Scientist: The target is a response regulatory domain-containing protein from Rhodospirillales: MVIDDERTVLQALNLLLEMWGYRVVTAESEGEAVDRLSIAGETPHAILADYRLREGRTGVQAIDRIRAESGAEVPGVIITGDTSTEGLRDARARGLTVLQKPVLPPHLQAVLTKVLREQPAGTA

The starting design is a 66-residue minibinder: SSEYAAELLILVLEQLYKIALENDDAKKILRKARKFVKDVRPYLDEDQYKRAKYYVRKIEEEAKSQ

The predicted pose of the binder on its target:
């Protein structure tokens, strides 16, 4: 699953991940992410989320909610342009991987491969 | 930010070109690249569009050589 409030970023990441063979669900907010996962009836194998979302929400909060509703410790990757200690602490406290902007495709690929290592390939 | 989005768009097209070089499926990649650039065209300035079109041309050349 990919969560980012910027539609063009979602389109770019969706294309890249699909070309790597992942099945992708996108959302512009925490609420949309929960709604789309409920409709799909599946728990995602990983979440890729921007740290800063609209209206002061965070990608960490979105992952927390998805983990709580699914009852599973879904692996997560937080994308941030901010090196604030608070944001990094939040992510680390939840065992999340942090990627700094700009997102480089080879680095993102390596991180996703590592995060999904103990799960069936081709599912996200 | 729109600066991050534009940079990511170009990096994704570059990656599609690298995939086209490594696989025999460059025509499929070309169709996806063309659709992607068309869909995001309204959000690109002239320089960003030229950079995007550069990679589409590189993918097209690879597709013709396959």
């Amino acid at each position: 699953m990919v969560i980012d409030d910027e539609r063009t970023v979602l389109q770019a990441l969706n294309l890249l991940l699909e070309m790597w063979g992942y099945r992708v669900v996108t959302a512009e907010s925490e609420g949309e992410a929960v709604d789309r996962l409920s409709i799909a009836g599946e728990t995602p194998h990983a979440i890729l989320a921007d740290y800063r979302l609209r209206e002061g929400r965070t990608g960490v909060q979105a992952i927390d909610r998805i983990r709580a509703e699914s009852g599973a410790e879904v692996p997560g990757v937080i994308i941030t342009g901010d090196t604030s200690t608070e944001g990094l602490r939040d992510a680390r406290a939840r065992g999340l991987t942090v990627l700094q902007k700009p997102v480089l495709p080879p680095h993102l690929q390596a991180v996703l491969t590592k995060v999904l290592r103990e799960q069936p390939a081709g599912t996200a | 930010s729109s600066e991050y989005a534009a940079e990511l768009l170009i990096l994704v097209l570059e990656q599609l070109y690298k995939i086209a070089l490594e696989n025999d499926d460059a025509k499929k990649i070309l169709r996806k690249a063309r659709k992607f650039v068309k869909d995001v065209r309204p959000y690109l300035d002239e320089d960003q569009y030229k950079r995007a079109k550069y990679y589409v041309r590189k993918i097209e050349e690879e597709a013709k050589s396959q």

Where do they meet?

Colleague: The binder's first two helices cover a largely hydrophobic target surface that includes Val9, Ala12, Leu13, Leu15, Leu16, Met19, Val103 and Pro105, with Glu6 and Lys101 nearby. All the structures are predicted, and every binding outcome is computed from their interfaces rather than measured.

Scientist: What do V12T and Q15H do in the binder's first helix?

Colleague: Val12 touches target Ala12, Leu15 and Leu16, and Gln15 meets target Leu16 and Pro105. The pair is predicted to boost binding and is kept. Thr12 loses target Ala12, while His15 adds a hydrogen bond to target Trp20. That bond may explain the gain, though neither mutation is tested alone.

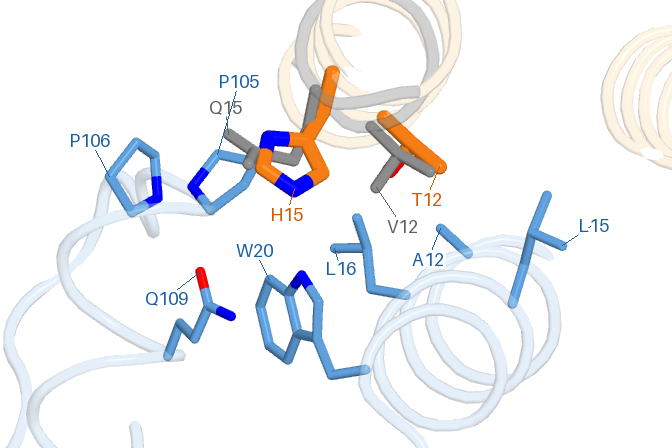
Q15H and V12T near target Leu16, Trp20 and Pro105, with old side chains gray, new ones orange and target residues blue. In every panel, a dashed line is a polar contact in that particular model; the text goes by what most predictions agree on, which may be fewer bonds.

Scientist: How about adding L11Y and K50R?

Colleague: Binder Leu11 rests on target Pro105; Lys50, in the binder's third helix, has no lasting contact. Predicted affinity decreases sharply, so both are dropped. Tyr11 also reaches target Leu104, but binder Ile29 loses target Met19 and binder Lys32 loses target Leu15. The binder may sit differently in this combination.

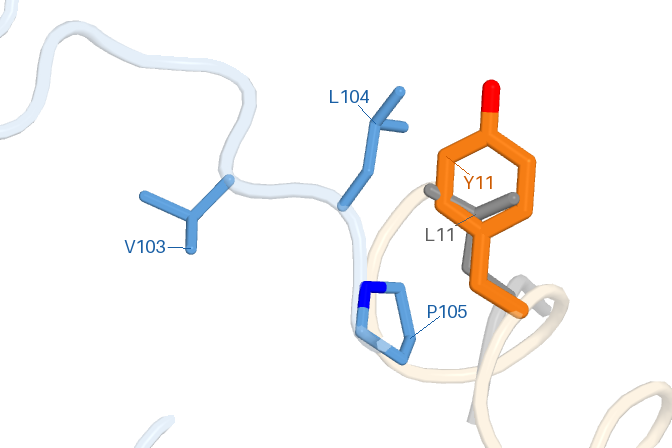
L11Y beside target Val103, Leu104 and Pro105.

Scientist: And S2N with Y4W, early in the first helix?

Colleague: Ser2 grazes target Glu6, and Tyr4 lies against target Val9, Lys101 and Val103. This mutant scores below the best design so far and is set aside. Trp4 adds target Ile79 and Pro102 while Asn2 changes little, so the contacts don't explain the loss.

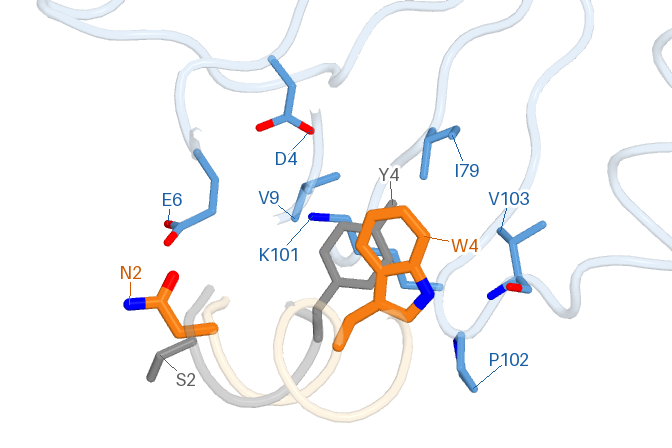
Y4W and S2N near target Glu6, Ile79, Lys101 and Pro102.

Scientist: What happens with S1D and V40A?

Colleague: Ser1, at the binder's tip, brushes target Glu6 and Lys101; Val40, in its second helix, covers target Thr8 and Gln11. The predicted effect is negative, and neither stays. Asp1 makes a backbone hydrogen bond to target Glu6, but Ala40 hardly reaches target Gln11, and binder Tyr43 loses target Thr8. Lost packing may outweigh the bond.

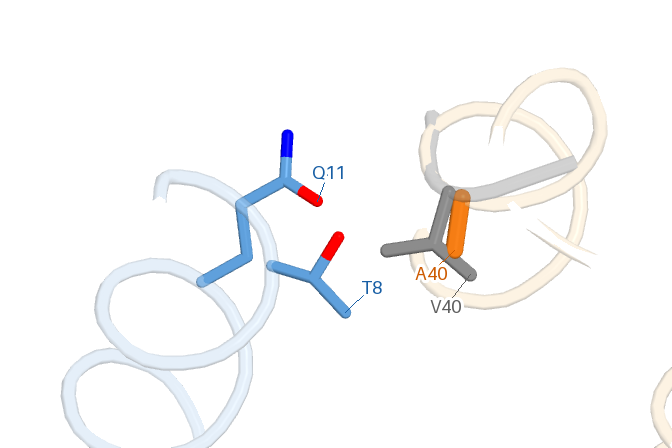
V40A next to target Thr8 and Gln11.

Scientist: What about L8F and Y43A?

Colleague: Binder Leu8 sits among target Val9, Ala12, Leu13 and Val103, and binder Tyr43 leans on target Thr8. The mutant comes out ahead in the prediction and becomes the best design so far. Phe8 reaches target Leu16, while Ala43 only skims target Thr8. The ring plausibly fills this hydrophobic patch better, but removing the tyrosine could also contribute.

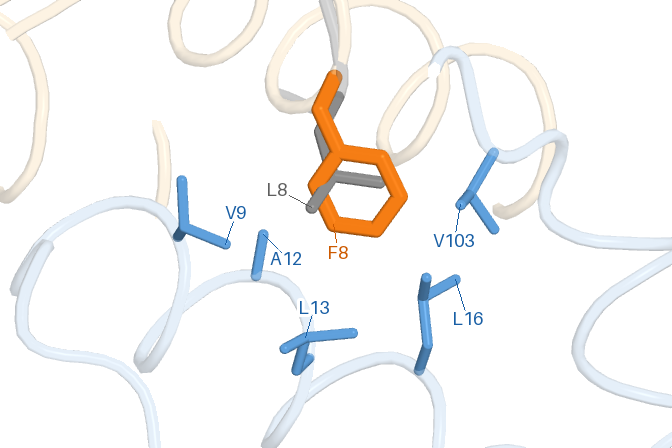
L8F among target Val9, Ala12, Leu13, Leu16 and Val103.

Scientist: From there, what do L11F and T12I do?

Colleague: Binder Leu11 now touches target Leu104 and Pro105, and binder Thr12 touches target Ala12 and Leu16. The pair is predicted to diminish binding greatly and is discarded. Both new residues keep those partners, but other contacts go, including binder Phe8 with target Leu16. Extra bulk here may displace neighbouring side chains.

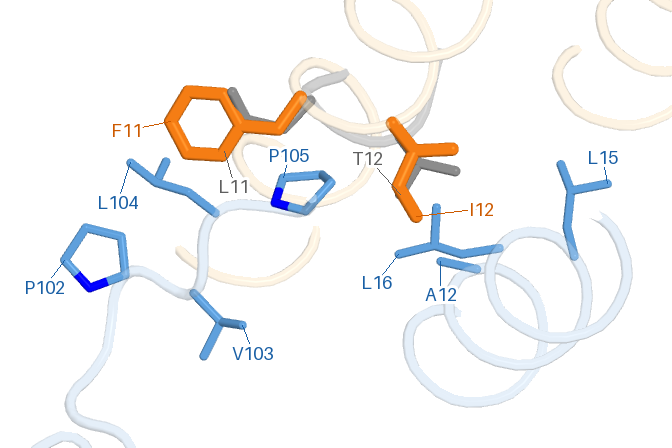
T12I and L11F near target Ala12, Leu16, Leu104 and Pro105.

Scientist: And T12V with F36H?

Colleague: Thr12 has those same partners, and Phe36, in the binder's second helix, covers target Gln11, Ala12 and Leu15. Predicted affinity decreases, so neither is kept. Val12 makes only glancing contacts, and His36 loses target Gln11. A smaller, more polar ring may suit this surface less, though the valine could share responsibility.

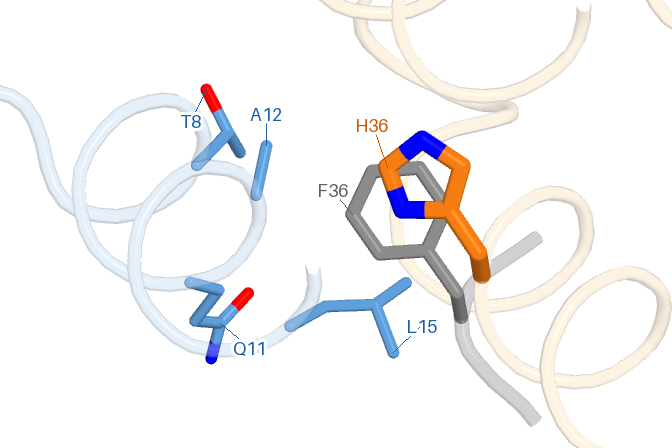
F36H beside target Gln11, Ala12 and Leu15.

Scientist: How do L16F and K32I fare?

Colleague: Binder Leu16 touches target Leu15, and binder Lys32 lies along target Leu15 and Met19. The mutant scores far below the best design so far, which stands. Phe16 shifts to target Met19, Ile32 has no stable contact, and binder Phe8 loses target Val9 and Leu16. Lysine's long carbon chain may offer a reach that isoleucine lacks, or the new ring may disturb the fit.

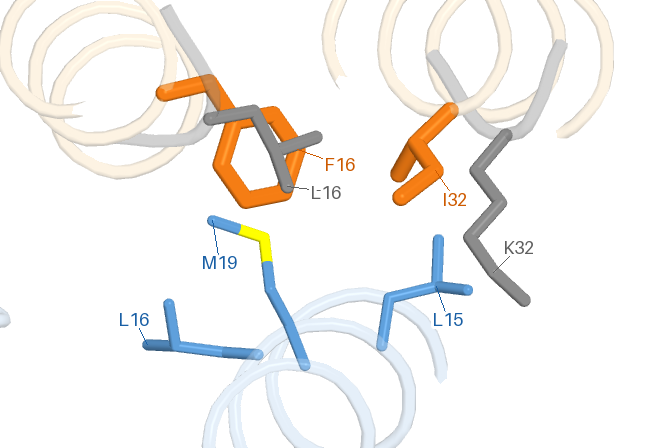
L16F and K32I near target Leu15, Leu16 and Met19.

Scientist: What about L11W with I29M?

Colleague: Binder Leu11 meets target Leu104 and Pro105; Ile29, in the binder's second helix, meets target Met19. The predicted effect is strongly negative, and both are dropped. Trp11 adds target Pro102 and Met29 keeps its partner, while binder Leu16 loses target Leu15. These modest changes don't readily explain so large a loss.

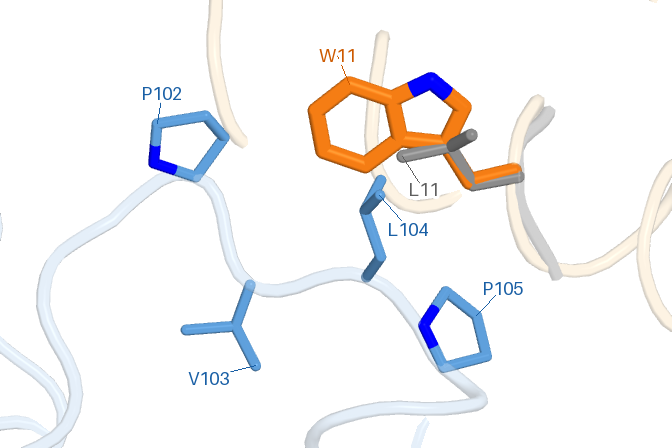
L11W beside target Pro102, Leu104 and Pro105.

Scientist: And Y4A with A5T?

Colleague: Binder Tyr4 now rests against target Lys101 and Pro102, while binder Ala5 just reaches target Glu6 and Val9. Predicted affinity increases, and both carry forward. Ala4 gives up its contacts, but Thr5 hydrogen-bonds to target Glu6 and nestles against target Val9. Threonine's hydroxyl and methyl groups seem suited to that mixed surface, though shedding the ring may help too.

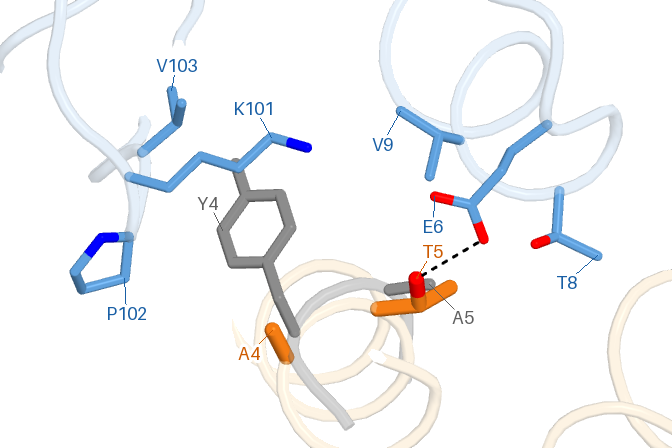
A5T and Y4A near target Glu6, Val9, Lys101 and Pro102.

Scientist: What do I29V and D39N do in the second helix?

Colleague: Ile29 contacts target Met19, and Asp39 grazes target Gln11. Predicted binding is about unchanged, so neither is adopted. Val29 scarcely reaches the methionine, which binder Leu16 also loses, and Asn39 remains peripheral. Some loosening here appears tolerable.

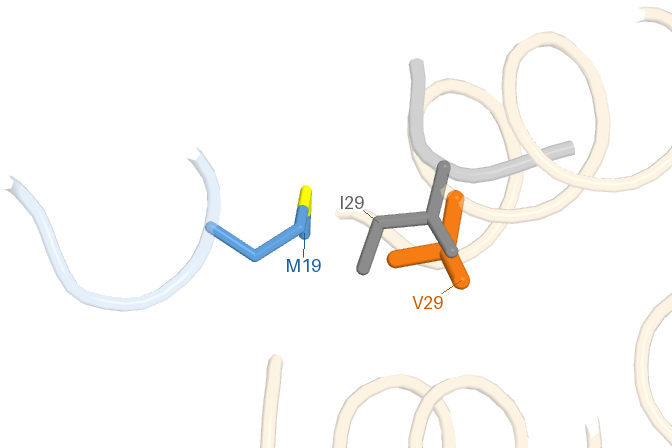
I29V next to target Met19.

Scientist: How about L9D and I19Y in the first helix?

Colleague: Leu9 touches target Thr8, and Ile19 touches target Met19. This mutant comes out far behind in the prediction and is rejected. Asp9 only brushes target Thr8 and Ala12; Tyr19 keeps target Met19, but binder Lys32 loses it. Partly burying a charge could be costly, as could crowding around the methionine.

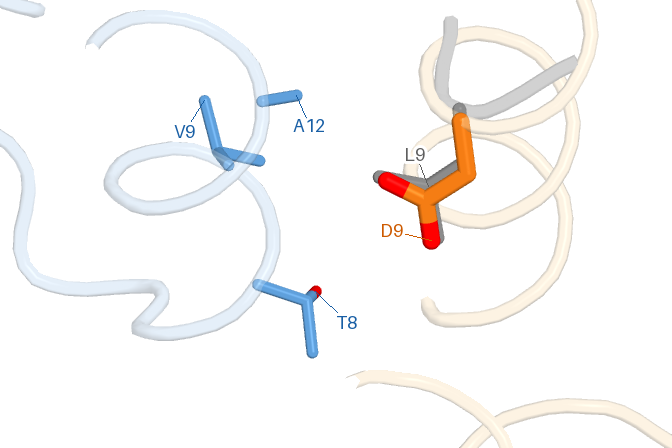
L9D near target Thr8, Val9 and Ala12.

Scientist: What happens with A4V and L11Y?

Colleague: Binder Ala4 has no regular partner, and binder Leu11 touches target Pro105. The mutant scores about level with the best design so far, which stays. Val4 reaches target Lys101 and Pro102, and Tyr11 spans target Pro102, Leu104 and Pro105. Since L11Y also appears in a large loss, its effect may depend on the surrounding residues.

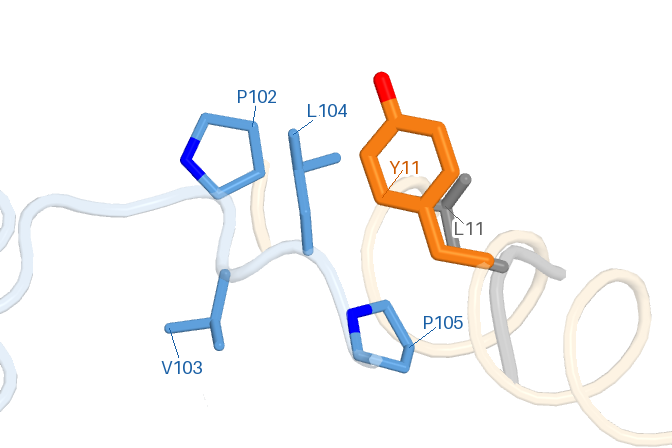
L11Y beside target Pro102, Leu104 and Pro105.

Scientist: And E22K with D47Y?

Colleague: Binder Glu22, in the first helix, and Asp47, in the third, make no consistent target contact. The predicted effect is roughly neutral, and neither is kept. Their replacements also stay off the interface, which probably explains it.

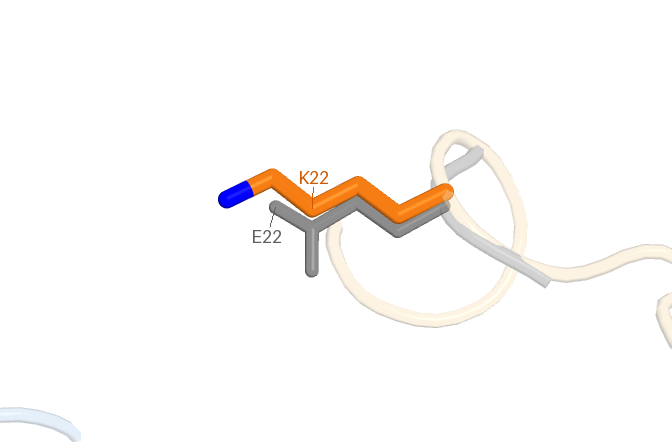
E22K, with no target residue close enough to draw.

Scientist: What about K18S and K64N?

Colleague: These lysines, in the binder's first and third helices, also lack stable target partners. Predicted affinity holds about steady, and the lysines remain. Neither new side chain engages the target.

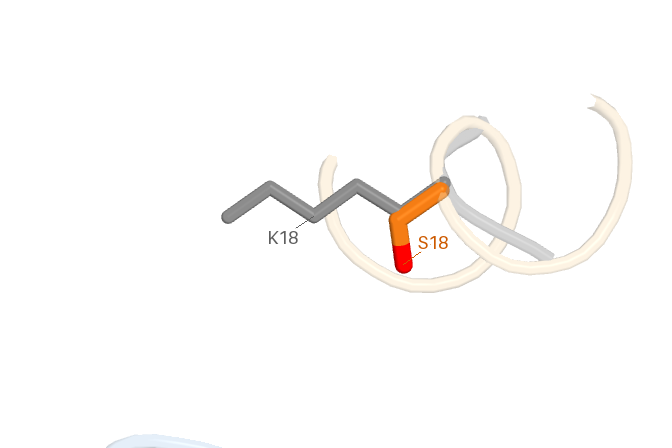
K18S, with no target residue near enough to show.

Scientist: How do T5N and D39R fare?

Colleague: Binder Thr5 bonds to target Glu6 and touches target Val9; binder Asp39 skims target Gln11. The prediction is essentially a tie, so the design stays as it is. Asn5 keeps target Val9 but hydrogen-bonds to target Lys101 instead, and Arg39 settles against target Gln11. One polar contact may substitute for another.

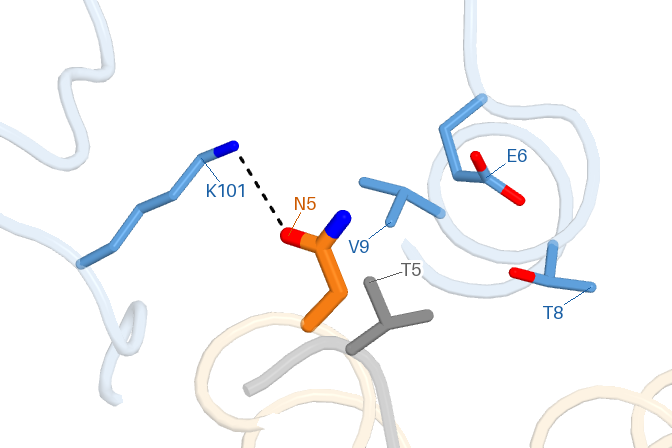
T5N near target Glu6, Val9 and Lys101.

Scientist: And F8V with L11W?

Colleague: Binder Phe8 contacts target Val9, Ala12, Leu13, Leu16 and Val103, and binder Leu11 meets target Pro105. The pair is predicted to diminish binding greatly and is dropped. Val8 merely grazes target Ala12, while Trp11 trades target Pro105 for Pro102 and Leu104. Vacating the hydrophobic patch is a likely cost, although the other L11W mutant also fares badly.

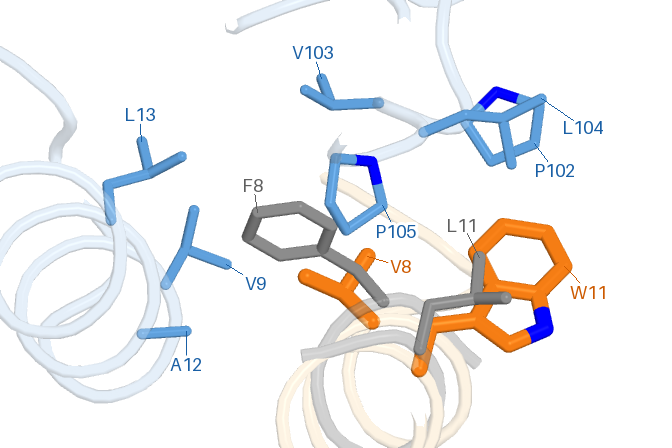
F8V and L11W near target Val9, Ala12, Leu104 and Pro105.

Scientist: Which design is best overall?

Colleague: The one carrying Y4A, A5T, L8F, V12T, Q15H and Y43A. It scores far above the start, with a confidently predicted interface: SSEATAEFLILTLEHLYKIALENDDAKKILRKARKFVKDVRPALDEDQYKRAKYYVRKIEEEAKSQ

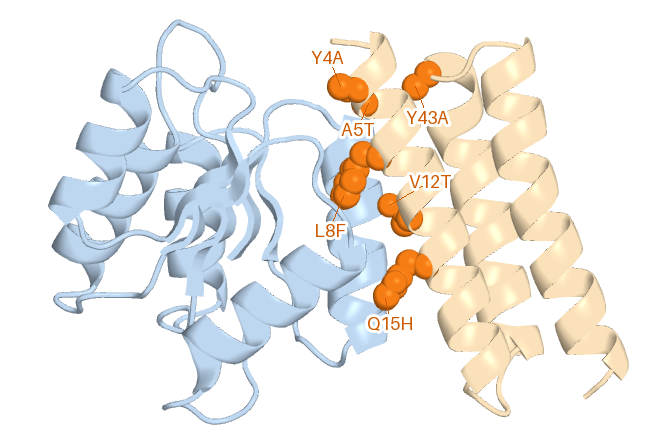
The final complex, with the target pale blue, the binder pale orange and side chains that differ from the start as orange spheres.

Scientist: So what does this target want from a binder?

Colleague: The predictions favor a hydrophobic centre flanked by hydrogen bonds, though paired mutations leave individual credit uncertain. On the binder's first helix, that means a large Phe8 in the patch around target Leu13, a small Thr12 against target Ala12 and Leu16, His15 bonding to target Trp20, and threonine or asparagine at position 5 for target Glu6 or Lys101. Binder Leu9 and Val40 cover target Thr8, and binder Leu11 covers target Pro105. Binder Leu16, Ile19, Ile29, Lys32 and Phe36 supply nonpolar surface around target Leu15 and Met19.

The predictions disfavor pairs that shrink binder position 8, 36 or 40, put a charge at 9 with a ring at 19, replace Thr12 with valine or isoleucine, or combine Phe16 with Ile32. An aromatic residue at binder position 11 never comes with a predicted gain and usually accompanies a large loss, even when it reaches more of the target.